Scientist: The target is a bacterial ABC transporter domain-containing protein, with this sequence: MPTITLEKVTKYYKVQKKHRRGENRVEIGVEDVDLTVEQGEFVFLVGSSGAGKSTLLDLISGKVKPDKGTVSLNGKDLARLFPWSHNQTALLFGKVCQEQTLARRITVEENLRMAAMIGRRRFESAKHIDERIRKVLGLVGMRGTEKKYPGELSIGECRRVELARAMINSPPILVLDEITANLDDDNIWDMIILLNEVNRRGTTVIMATHASKYVNIMRRRVITLVDGHIFGDVERGRYGDVV

The starting minibinder is: MKYDFTKEDKKFVRSILDKYAKSGTAKQKRKIKKLKKGGLNKFFANEEKIYELLLSDNLDEALDYIE

This is the structural model for those sequences.
């Protein structure tokens, strides 16, 4: 089970503000980040919009490369793994991205089947994949929606299916970007309970959220980002803790 | 060397390609038709990457990756 290490990690982005002559502006995604997440941790990542949460999650999961520093998985630099194991990222990371929703042109079960096909084991039958789809939909309380398109689902239902898709290949690490956004309390509670059970069984969970109520109740590790820097890292934290 | 691609695998792939073609541009439809005419060999040669791109709703990038 992997340990994630960031050492002096920096990531910049270009900013398109075109009324300054002759200058390219860069904005800090994250800067000078040192972080270790051990196998089996449940970590909340908190901070205001634009604090660098999505950038940090993208770096952790290998979606983007750092401009400075290294991101390692069990001591192996992710940047050196990309050319060799690019298609293997789906086996290591289950991801829910705020900007990447369900594929809307296909059904719920087709979304899950395509994800399962990426992670399928040697000579896995379609029947066995059907079983994995049924199991993961059962876990998120979405059985009976297999033939529906995402447009027929509520926001909460879409989030549940997105989580199912992220979990279908049994990844050792879940990276969840604002999965609780725009959900009512009942849906957030159900999701938190499920994630807690998944984490108890050994899955590393890294979750960016603004749901301070639930962060405060769970008292897990809380990492606070401010302007691209780690401002706090507290083992049994509350939302916004720095010590 | 590769796993056998069953009739079920091909049927699934054709089904999802048809759904993407239905709402696709004329260019996308032509590329999908060409891919299907080739027996989906280019799809299965790059299967995992193509699924990844389709799940991200990056149809043009997926089709360009196949050629």
């Amino acid at each position: 089970m992997p340990t994630i290490t960031l050492e002096k990690v920096t990531k910049y982005y270009k900013v398109q503000k075109k009324h300054r002559r002759g200058e390219n502006r860069v904005e800090i995604g994250v800067e000078d980040v040192d972080l270790t997440v051990e196998q089996g941790e449940f970590v909340f990542l908190v901070g205001s919009s634009g604090a660098g949460k999505s950038t940090l999650l993208d770096l952790i999961s290998g979606k983007v490369k750092p401009d400075k520093g290294t991101v390692s998985l069990n001591g192996k630099d992710l940047a050196r793994l990309f050319p060799w194991s690019h298609n293997q990222t789906a086996l290591l990371f289950g991801k829910v991205c705020q900007e990447q929703t369900l594929a809307r042109r296909i059904t719920v079960e087709e979304n899950l089947r395509m994800a399962a096909m990426i992670g399928r084991r040697r000579f896995e039958s379609a029947k066995h994949i059907d079983e994995r789809i049924r199991k993961v939909l059962g876990l998120v309380g979405m059985r009976g929606t297999e033939k529906k398109y995402p447009g027929e689902l509520s926001i909460g239902e879409c989030r549940r299916v997105e989580l199912a898709r992220a979990m279908i290949n049994s990844p050792p690490i879940l990276v969840l970007d604002e999965i609780t956004a725009n959900l009512d309390d009942d849906n957030i509670w159900d999701m938190i309970i499920l994630l807690n059970e998944v984490n108890r069984r050994g899955t590393t969970v890294i979750m960016a959220t603004h749901a301070s109520k639930y962060v405060n109740i769970m008292r897990r590790r809380v990492i606070t980002l401010v302007d691209g820097h780690i401002f706090g890292d507290v083992e049994r934290g509350r939302y916004g803790d720095v010590v | 060397m590769k796993y056998d691609f069953t009739k079920e695998d091909k049927k699934f792939v054709r089904s999802i390609l048809d759904k993407y073609a239905k709402s696709g541009t004329a260019k996308q439809k032509r590329k999908i038709k060409k891919l299907k005419k080739g027996g989906l060999n280019k799809f299965f040669a790059n299967e995992e990457k193509i699924y990844e791109l389709l799940l991200s709703d990056n149809l043009d990038e997926a089709l360009d990756y196949i050629e």

Colleague: All structures and binding outcomes here are computed predictions, not laboratory measurements.

Scientist: What happens when the binder takes two mutations, serine 23 to threonine and tyrosine 51 to phenylalanine?

Colleague: Predicted binding is essentially unchanged, so the starting design remains the baseline. Thr23 keeps serine's hydrogen bond to the target's Arg105. Phe51, in helix 3, rests against the target's Met114, Met117 and Ile118 as tyrosine does, suggesting that this greasy patch needs no hydroxyl.

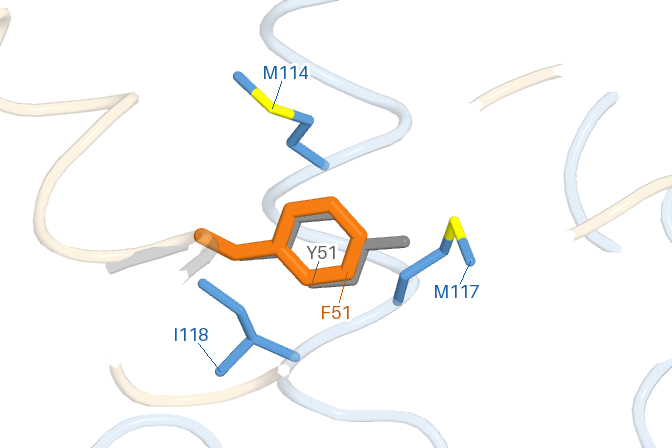
Tyrosine 51 to phenylalanine beside Met114, Met117 and Ile118, with the old side chain gray, the new one orange and target residues blue. Here and below, any dashes link polar atoms that lie close in one sampled model; the description keeps to bonds found in a majority of the models.

Scientist: And aspartate 9 to glutamate, with serine 23 to threonine?

Colleague: That pair is expected to hurt. Glu9, in helix 1, keeps the salt bridge to the target's Arg120 and adds contact with Met117, while Thr23 still bonds to Arg105. These contacts don't explain the drop.

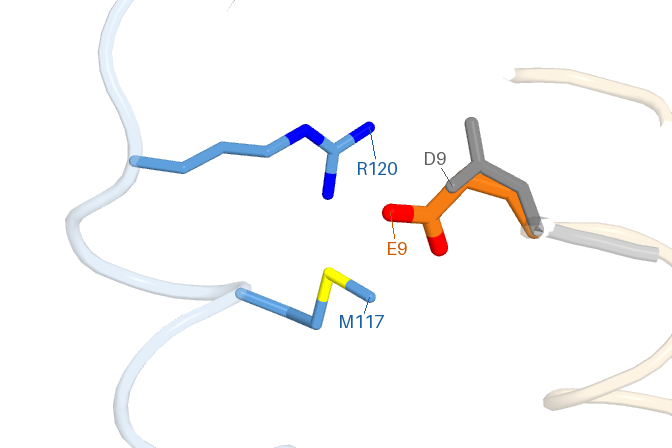
Aspartate 9 to glutamate near the target's Met117 and Arg120.

Scientist: What about leucine 54 to asparagine and leucine 59 to histidine?

Colleague: This candidate scores far below the baseline. The binder shifts, with Asn54 meeting the target's Ile118 instead of Met114. His59, in helix 4, lies against the target's Ala103, whereas leucine only grazes Arg105. The binder's Lys19 and Tyr20 also lose the target's Ile106. A polar amide probably suits the hydrophobic surface poorly, though either mutation could be responsible.

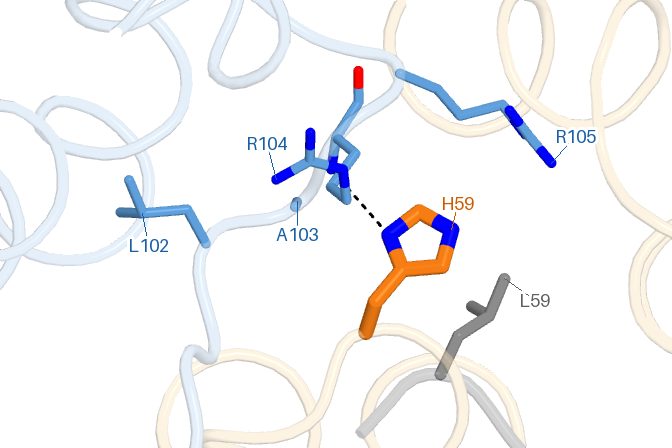
Leucine 59 to histidine near the target's Ala103 and Arg105.

Scientist: Suppose we combine glutamate 8 to arginine, aspartate 9 to methionine and tyrosine 20 to histidine.

Colleague: Predicted binding is sharply reduced, and the binder has no reliable placement. Glu8 only brushes the target's Ala126, but Asp9 pairs with Arg120, and Tyr20 lies against Arg105 and Ile106. Removing acids and adding arginine may suit this arginine-bearing surface badly, and histidine offers a smaller, more polar ring.

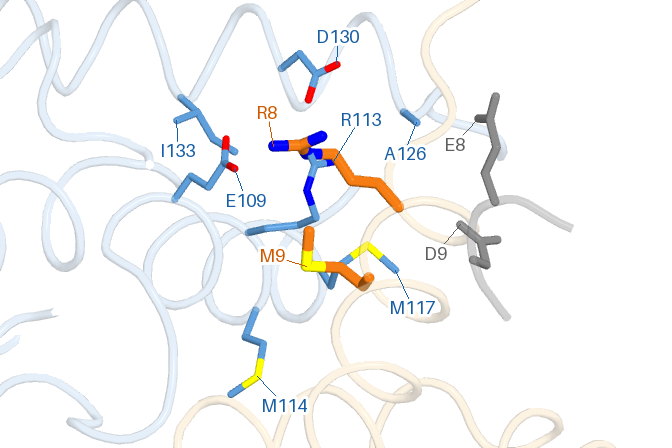
Glutamate 8 to arginine and aspartate 9 to methionine, with the target's Arg113, Met117 and Ala126.

Scientist: How do tyrosine 3 to histidine and leucine 54 to isoleucine fare?

Colleague: They are predicted to diminish binding. Loop residue 3 trades contact with the target's Arg122 for contact with Ile118 and a hydrogen bond to Met117's backbone. Ile54 still meets the target's Met114. The binder's Lys19, however, loses its hold on the target's Ile106 and Tyr149, which may outweigh the gains.

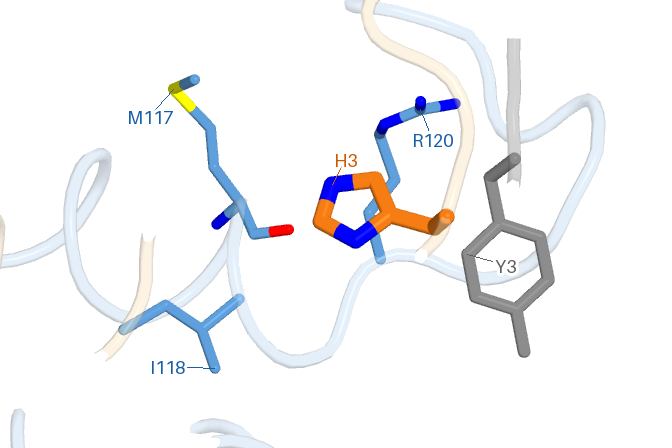
Tyrosine 3 to histidine near the target's Met117, Ile118 and Arg120.

Scientist: And glutamate 8 to methionine with isoleucine 16 to methionine?

Colleague: The candidate is much less likely to bind, by the model. Met8 gains contact with the target's Ala126. But where Ile16 spans the target's Ile106, Glu110 and Met114, Met16 meets only Met114. A flexible, unbranched chain may fit here less well, although the two mutations aren't separated.

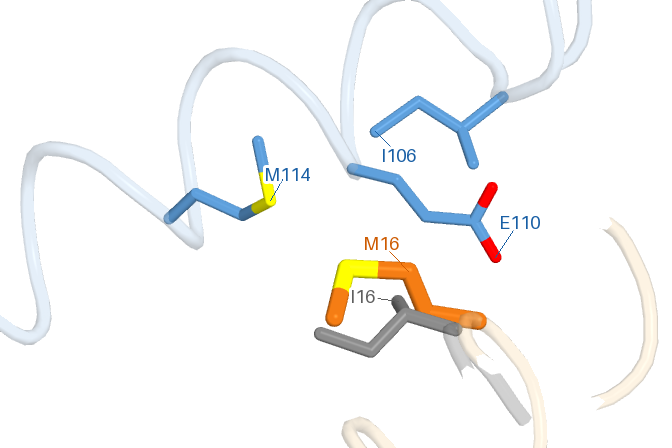
Isoleucine 16 to methionine beside the target's Ile106, Glu110 and Met114.

Scientist: What comes of tyrosine 3 to arginine, leucine 55 to phenylalanine and aspartate 57 to serine?

Colleague: They are expected to hurt badly. Arg3 bonds to the target's backbone at Ile118 and Arg120, but brings its positive charge close to Arg120's. The binder moves, and Phe55 meets the target's Ile118 in place of Asn111, Met114 and Ala115. Ser57 touches the target's Thr101, giving up aspartate's salt bridge to Arg105. Repulsion, extra bulk and lost charge pairing could all contribute.

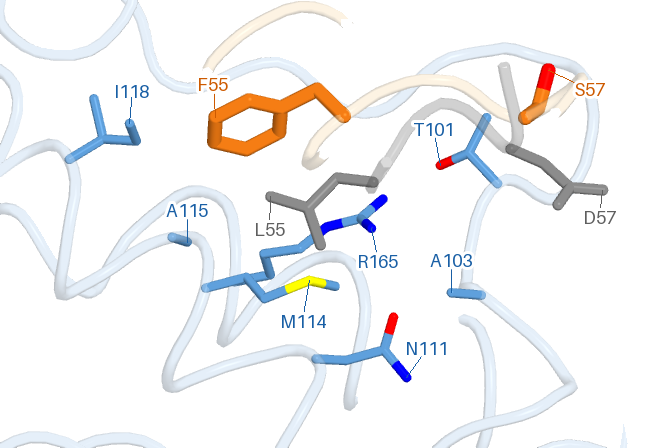
Leucine 55 to phenylalanine and aspartate 57 to serine, with the target's Thr101, Met114 and Ile118.

Scientist: What about tyrosine 20 to alanine and glutamate 48 to isoleucine?

Colleague: Predicted binding is greatly reduced, with no dependable bound arrangement. Alanine removes the ring that covers the target's Arg105 and Ile106, and isoleucine puts a hydrophobic group where Glu48 meets the target's polar Asn87. Either could matter.

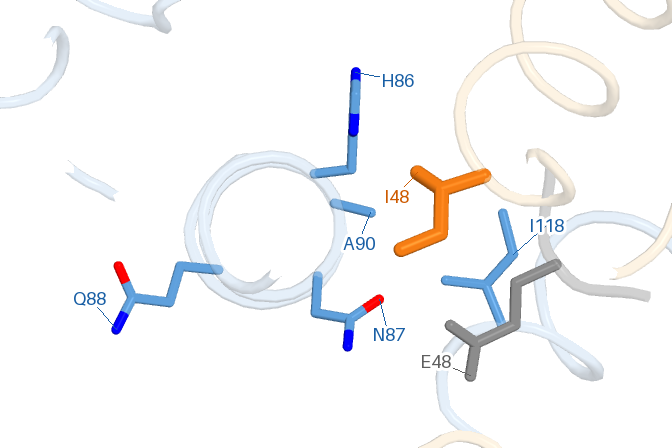
Glutamate 48 to isoleucine near the target's His86, Asn87 and Ile118.

Scientist: And glutamate 47 to aspartate with glutamate 52 to valine?

Colleague: That scores well below the baseline. Glu47 forms a salt bridge with the target's Arg120, and Glu52 skims His86 and Ile118. Neither replacement keeps a steady contact, and the binder shifts. Aspartate has the same charge but may be too short to reach.

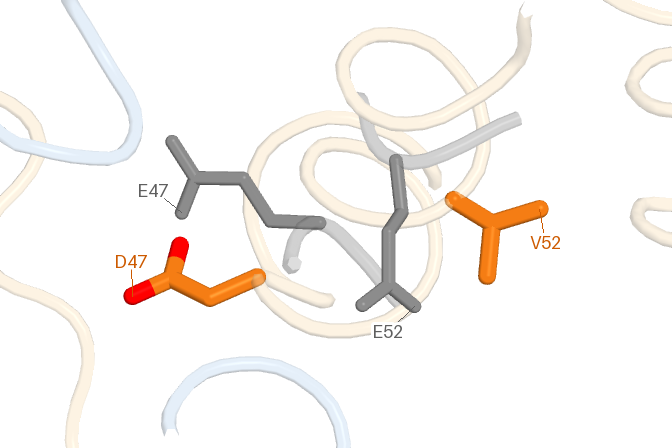
Glutamate 47 to aspartate and glutamate 52 to valine, with no target residue close enough to draw.

Scientist: How about serine 23 to tyrosine and glutamine 28 to tyrosine?

Colleague: The pair is predicted to diminish binding substantially. Tyr23 only grazes the target's Arg105, losing serine's hydrogen bond, and Tyr28, in helix 2, loses glutamine's faint contact with it. The binder repositions, and its Tyr20 leaves the target's Ile106. Since threonine is tolerated at 23, a small hydroxyl side chain seems to fit better there.

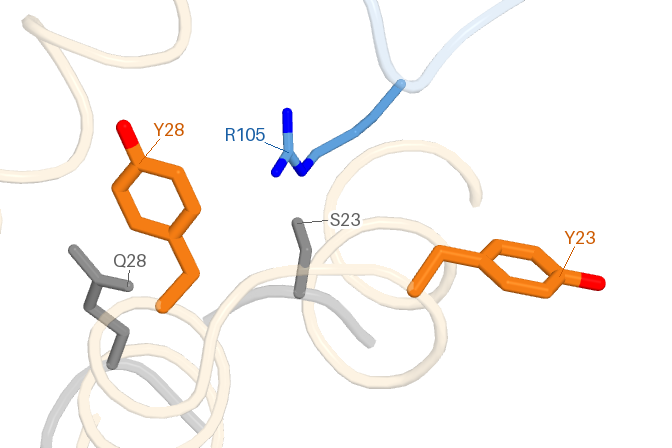
Serine 23 to tyrosine and glutamine 28 to tyrosine near the target's Arg105.

Scientist: Take phenylalanine 12 to glutamine, leucine 55 to phenylalanine and serine 56 to phenylalanine.

Colleague: Binding becomes far less likely, by the model, and no convincing complex emerges. Phe12 ordinarily covers the target's Glu110, Arg113 and Met114, while Leu55 also meets Met114 and Ser56 bonds to Gln100. Plausibly, glutamine sacrifices hydrophobic packing while the new rings crowd helix 3's contact face.

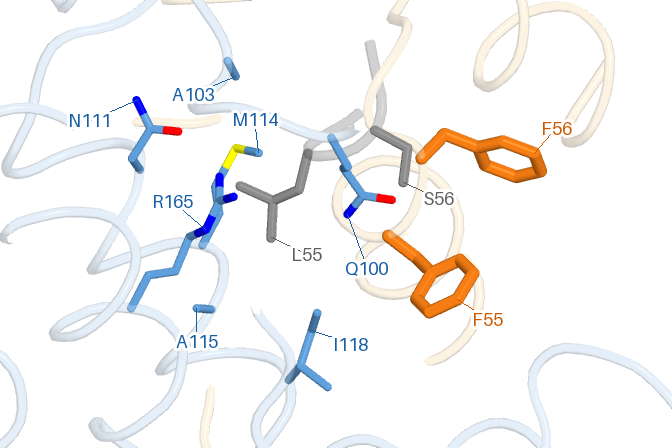
Leucine 55 to phenylalanine and serine 56 to phenylalanine, with the target's Gln100, Asn111 and Met114.

Scientist: What of phenylalanine 12 to glutamate, tyrosine 20 to histidine and glutamate 47 to proline?

Colleague: This is expected to hurt severely, and the binder's placement is again uncertain. Glu12 would put an acid beside the target's Glu110, and His20 shrinks the ring facing Ile106. Pro47 cannot pair with the target's Arg120 and may distort helix 3. Their separate effects are unknown.

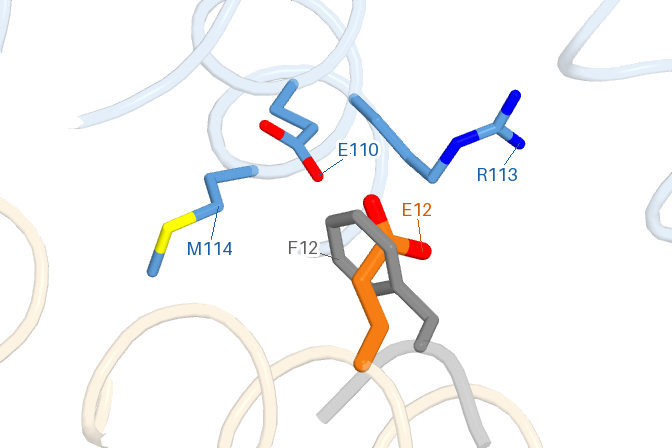
Phenylalanine 12 to glutamate beside the target's Glu110, Arg113 and Met114.

Scientist: And serine 23 to threonine, tyrosine 51 to phenylalanine and serine 56 to alanine?

Colleague: Predicted binding is improved, and this candidate becomes the baseline with all three mutations. Thr23 and Phe51 preserve their contacts. Those two alone are neutral, so Ala56 appears to make the difference in this combination. Yet it gives up serine's hydrogen bond to the target's Gln100, so its contacts don't explain the gain. Alanine's preference for helices may help, as may a new bond from the binder's Glu48 to the backbone of the target's Asn87.

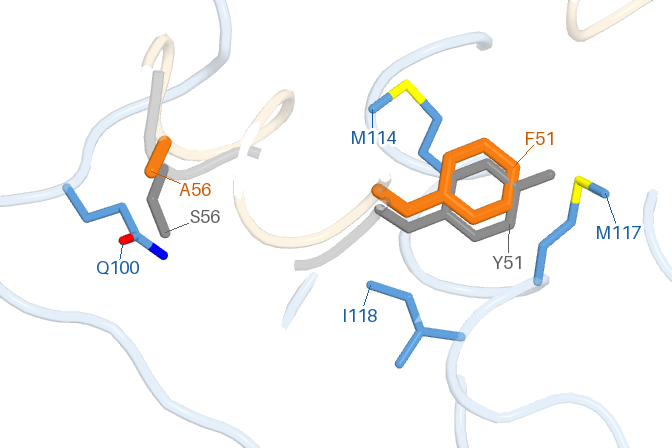
Tyrosine 51 to phenylalanine and serine 56 to alanine, with the target's Gln100, Met114, Met117 and Ile118.

Scientist: From there, what do lysine 37 to aspartate and glutamate 48 to lysine do?

Colleague: Together they are predicted to boost binding, and both join the baseline. Position 37, in helix 2, has no stable target contact either way. Glu48 bonds to the target's Ser85 and Asn87's backbone. Lys48 instead lies along Asn87 and Ile118 and bonds to the backbone of Ile118 and Arg120, while the binder's Lys49 and Glu52 lose the target's His86. Lysine's long chain and amine suit packing and reaching backbone carbonyls, a plausible explanation, though Asp37 may contribute.

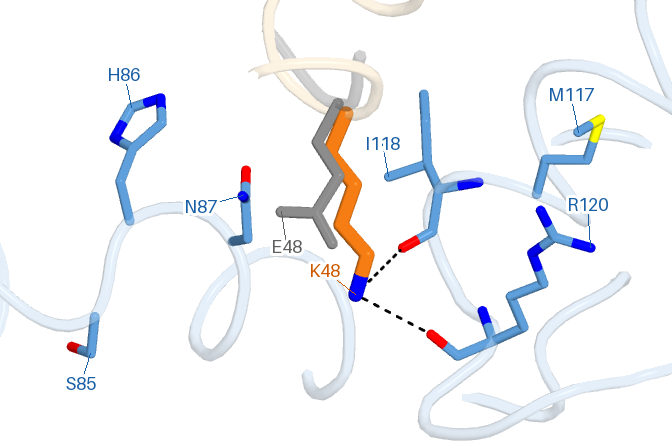
Glutamate 48 to lysine near the target's Asn87, Ile118 and Arg120.

Scientist: What about tyrosine 20 to lysine, threonine 23 to valine and leucine 55 to isoleucine?

Colleague: The candidate scores far below the new baseline and lacks a trustworthy docked position. Lys20 would replace the ring against the target's Arg105 with a like charge, and Val23 lacks the hydroxyl that bonds to that arginine. Ile55 reshapes the side chain facing the target's Asn111 and Met114. Any of these might be costly.

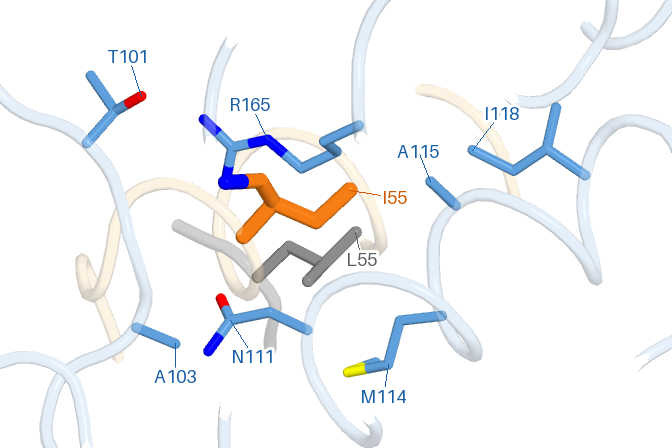
Leucine 55 to isoleucine near the target's Asn111, Met114 and Ala115.

Scientist: And glutamate 8 to serine, isoleucine 16 to valine and lysine 36 to leucine?

Colleague: Predicted binding is about the same, so the baseline stands. Ser8 loosens contact with the target's Ala126, Val16 only skims Ile106 and Met114, and position 36 stays uninvolved. Lost contact alone therefore seems unlikely to explain the earlier Met16 result. Branching at 16, or the accompanying Met8, may matter more.

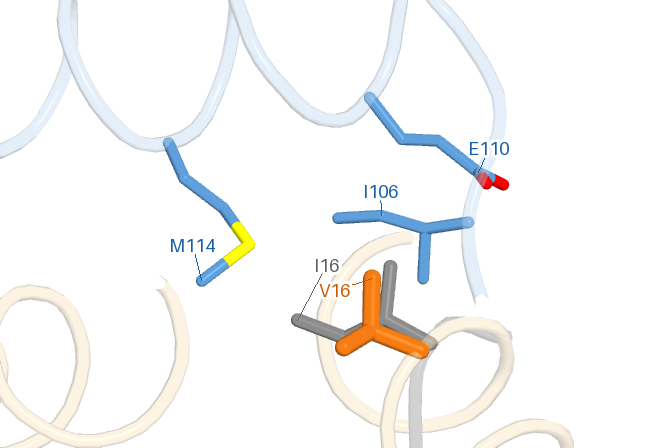
Isoleucine 16 to valine beside the target's Ile106, Glu110 and Met114.

Scientist: Which design is best overall?

Colleague: The one carrying Thr23, Asp37, Lys48, Phe51 and Ala56. It scores above the start and has a confidently predicted interface: MKYDFTKEDKKFVRSILDKYAKTGTAKQKRKIKKLKDGGLNKFFANEKKIFELLLADNLDEALDYIE

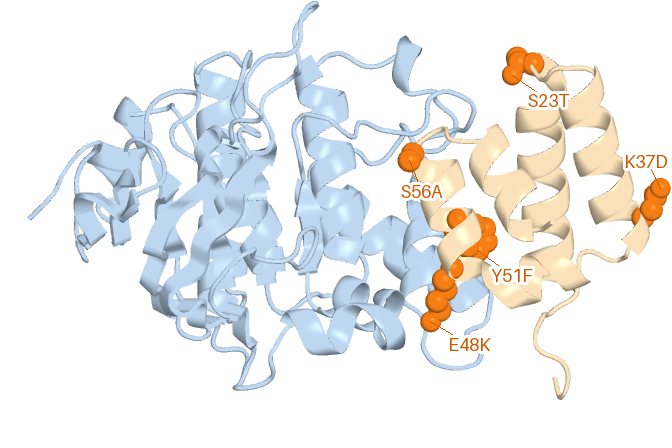
The final complex, with the target pale blue, the binder pale orange and side chains that differ from the start as orange spheres.

Scientist: So what does this target want from a binder?

Colleague: The predictions favor hydrophobic side chains from helices 1 and 3 around the target's Ile106, Met114, Met117 and Ile118. That means aromatic rings at binder positions 12, 20 and 51, isoleucine or valine at 16, and leucines at 54 and 55.

Around that center, they favor Asp9 and Glu47 pairing with the target's Arg120, Asp57 and a small hydroxyl at 23 engaging its Arg105, and Lys19 meeting its Glu110 and Tyr149. Ala56 is preferred, as is Lys48 alongside Asp37.

They argue against polar replacements in the hydrophobic center, large rings at 23, 55 or 56, altering the acids that pair with arginines, and positive charges at 3 or 20. Most of these warnings come from combined mutations, so each individual preference remains an inference.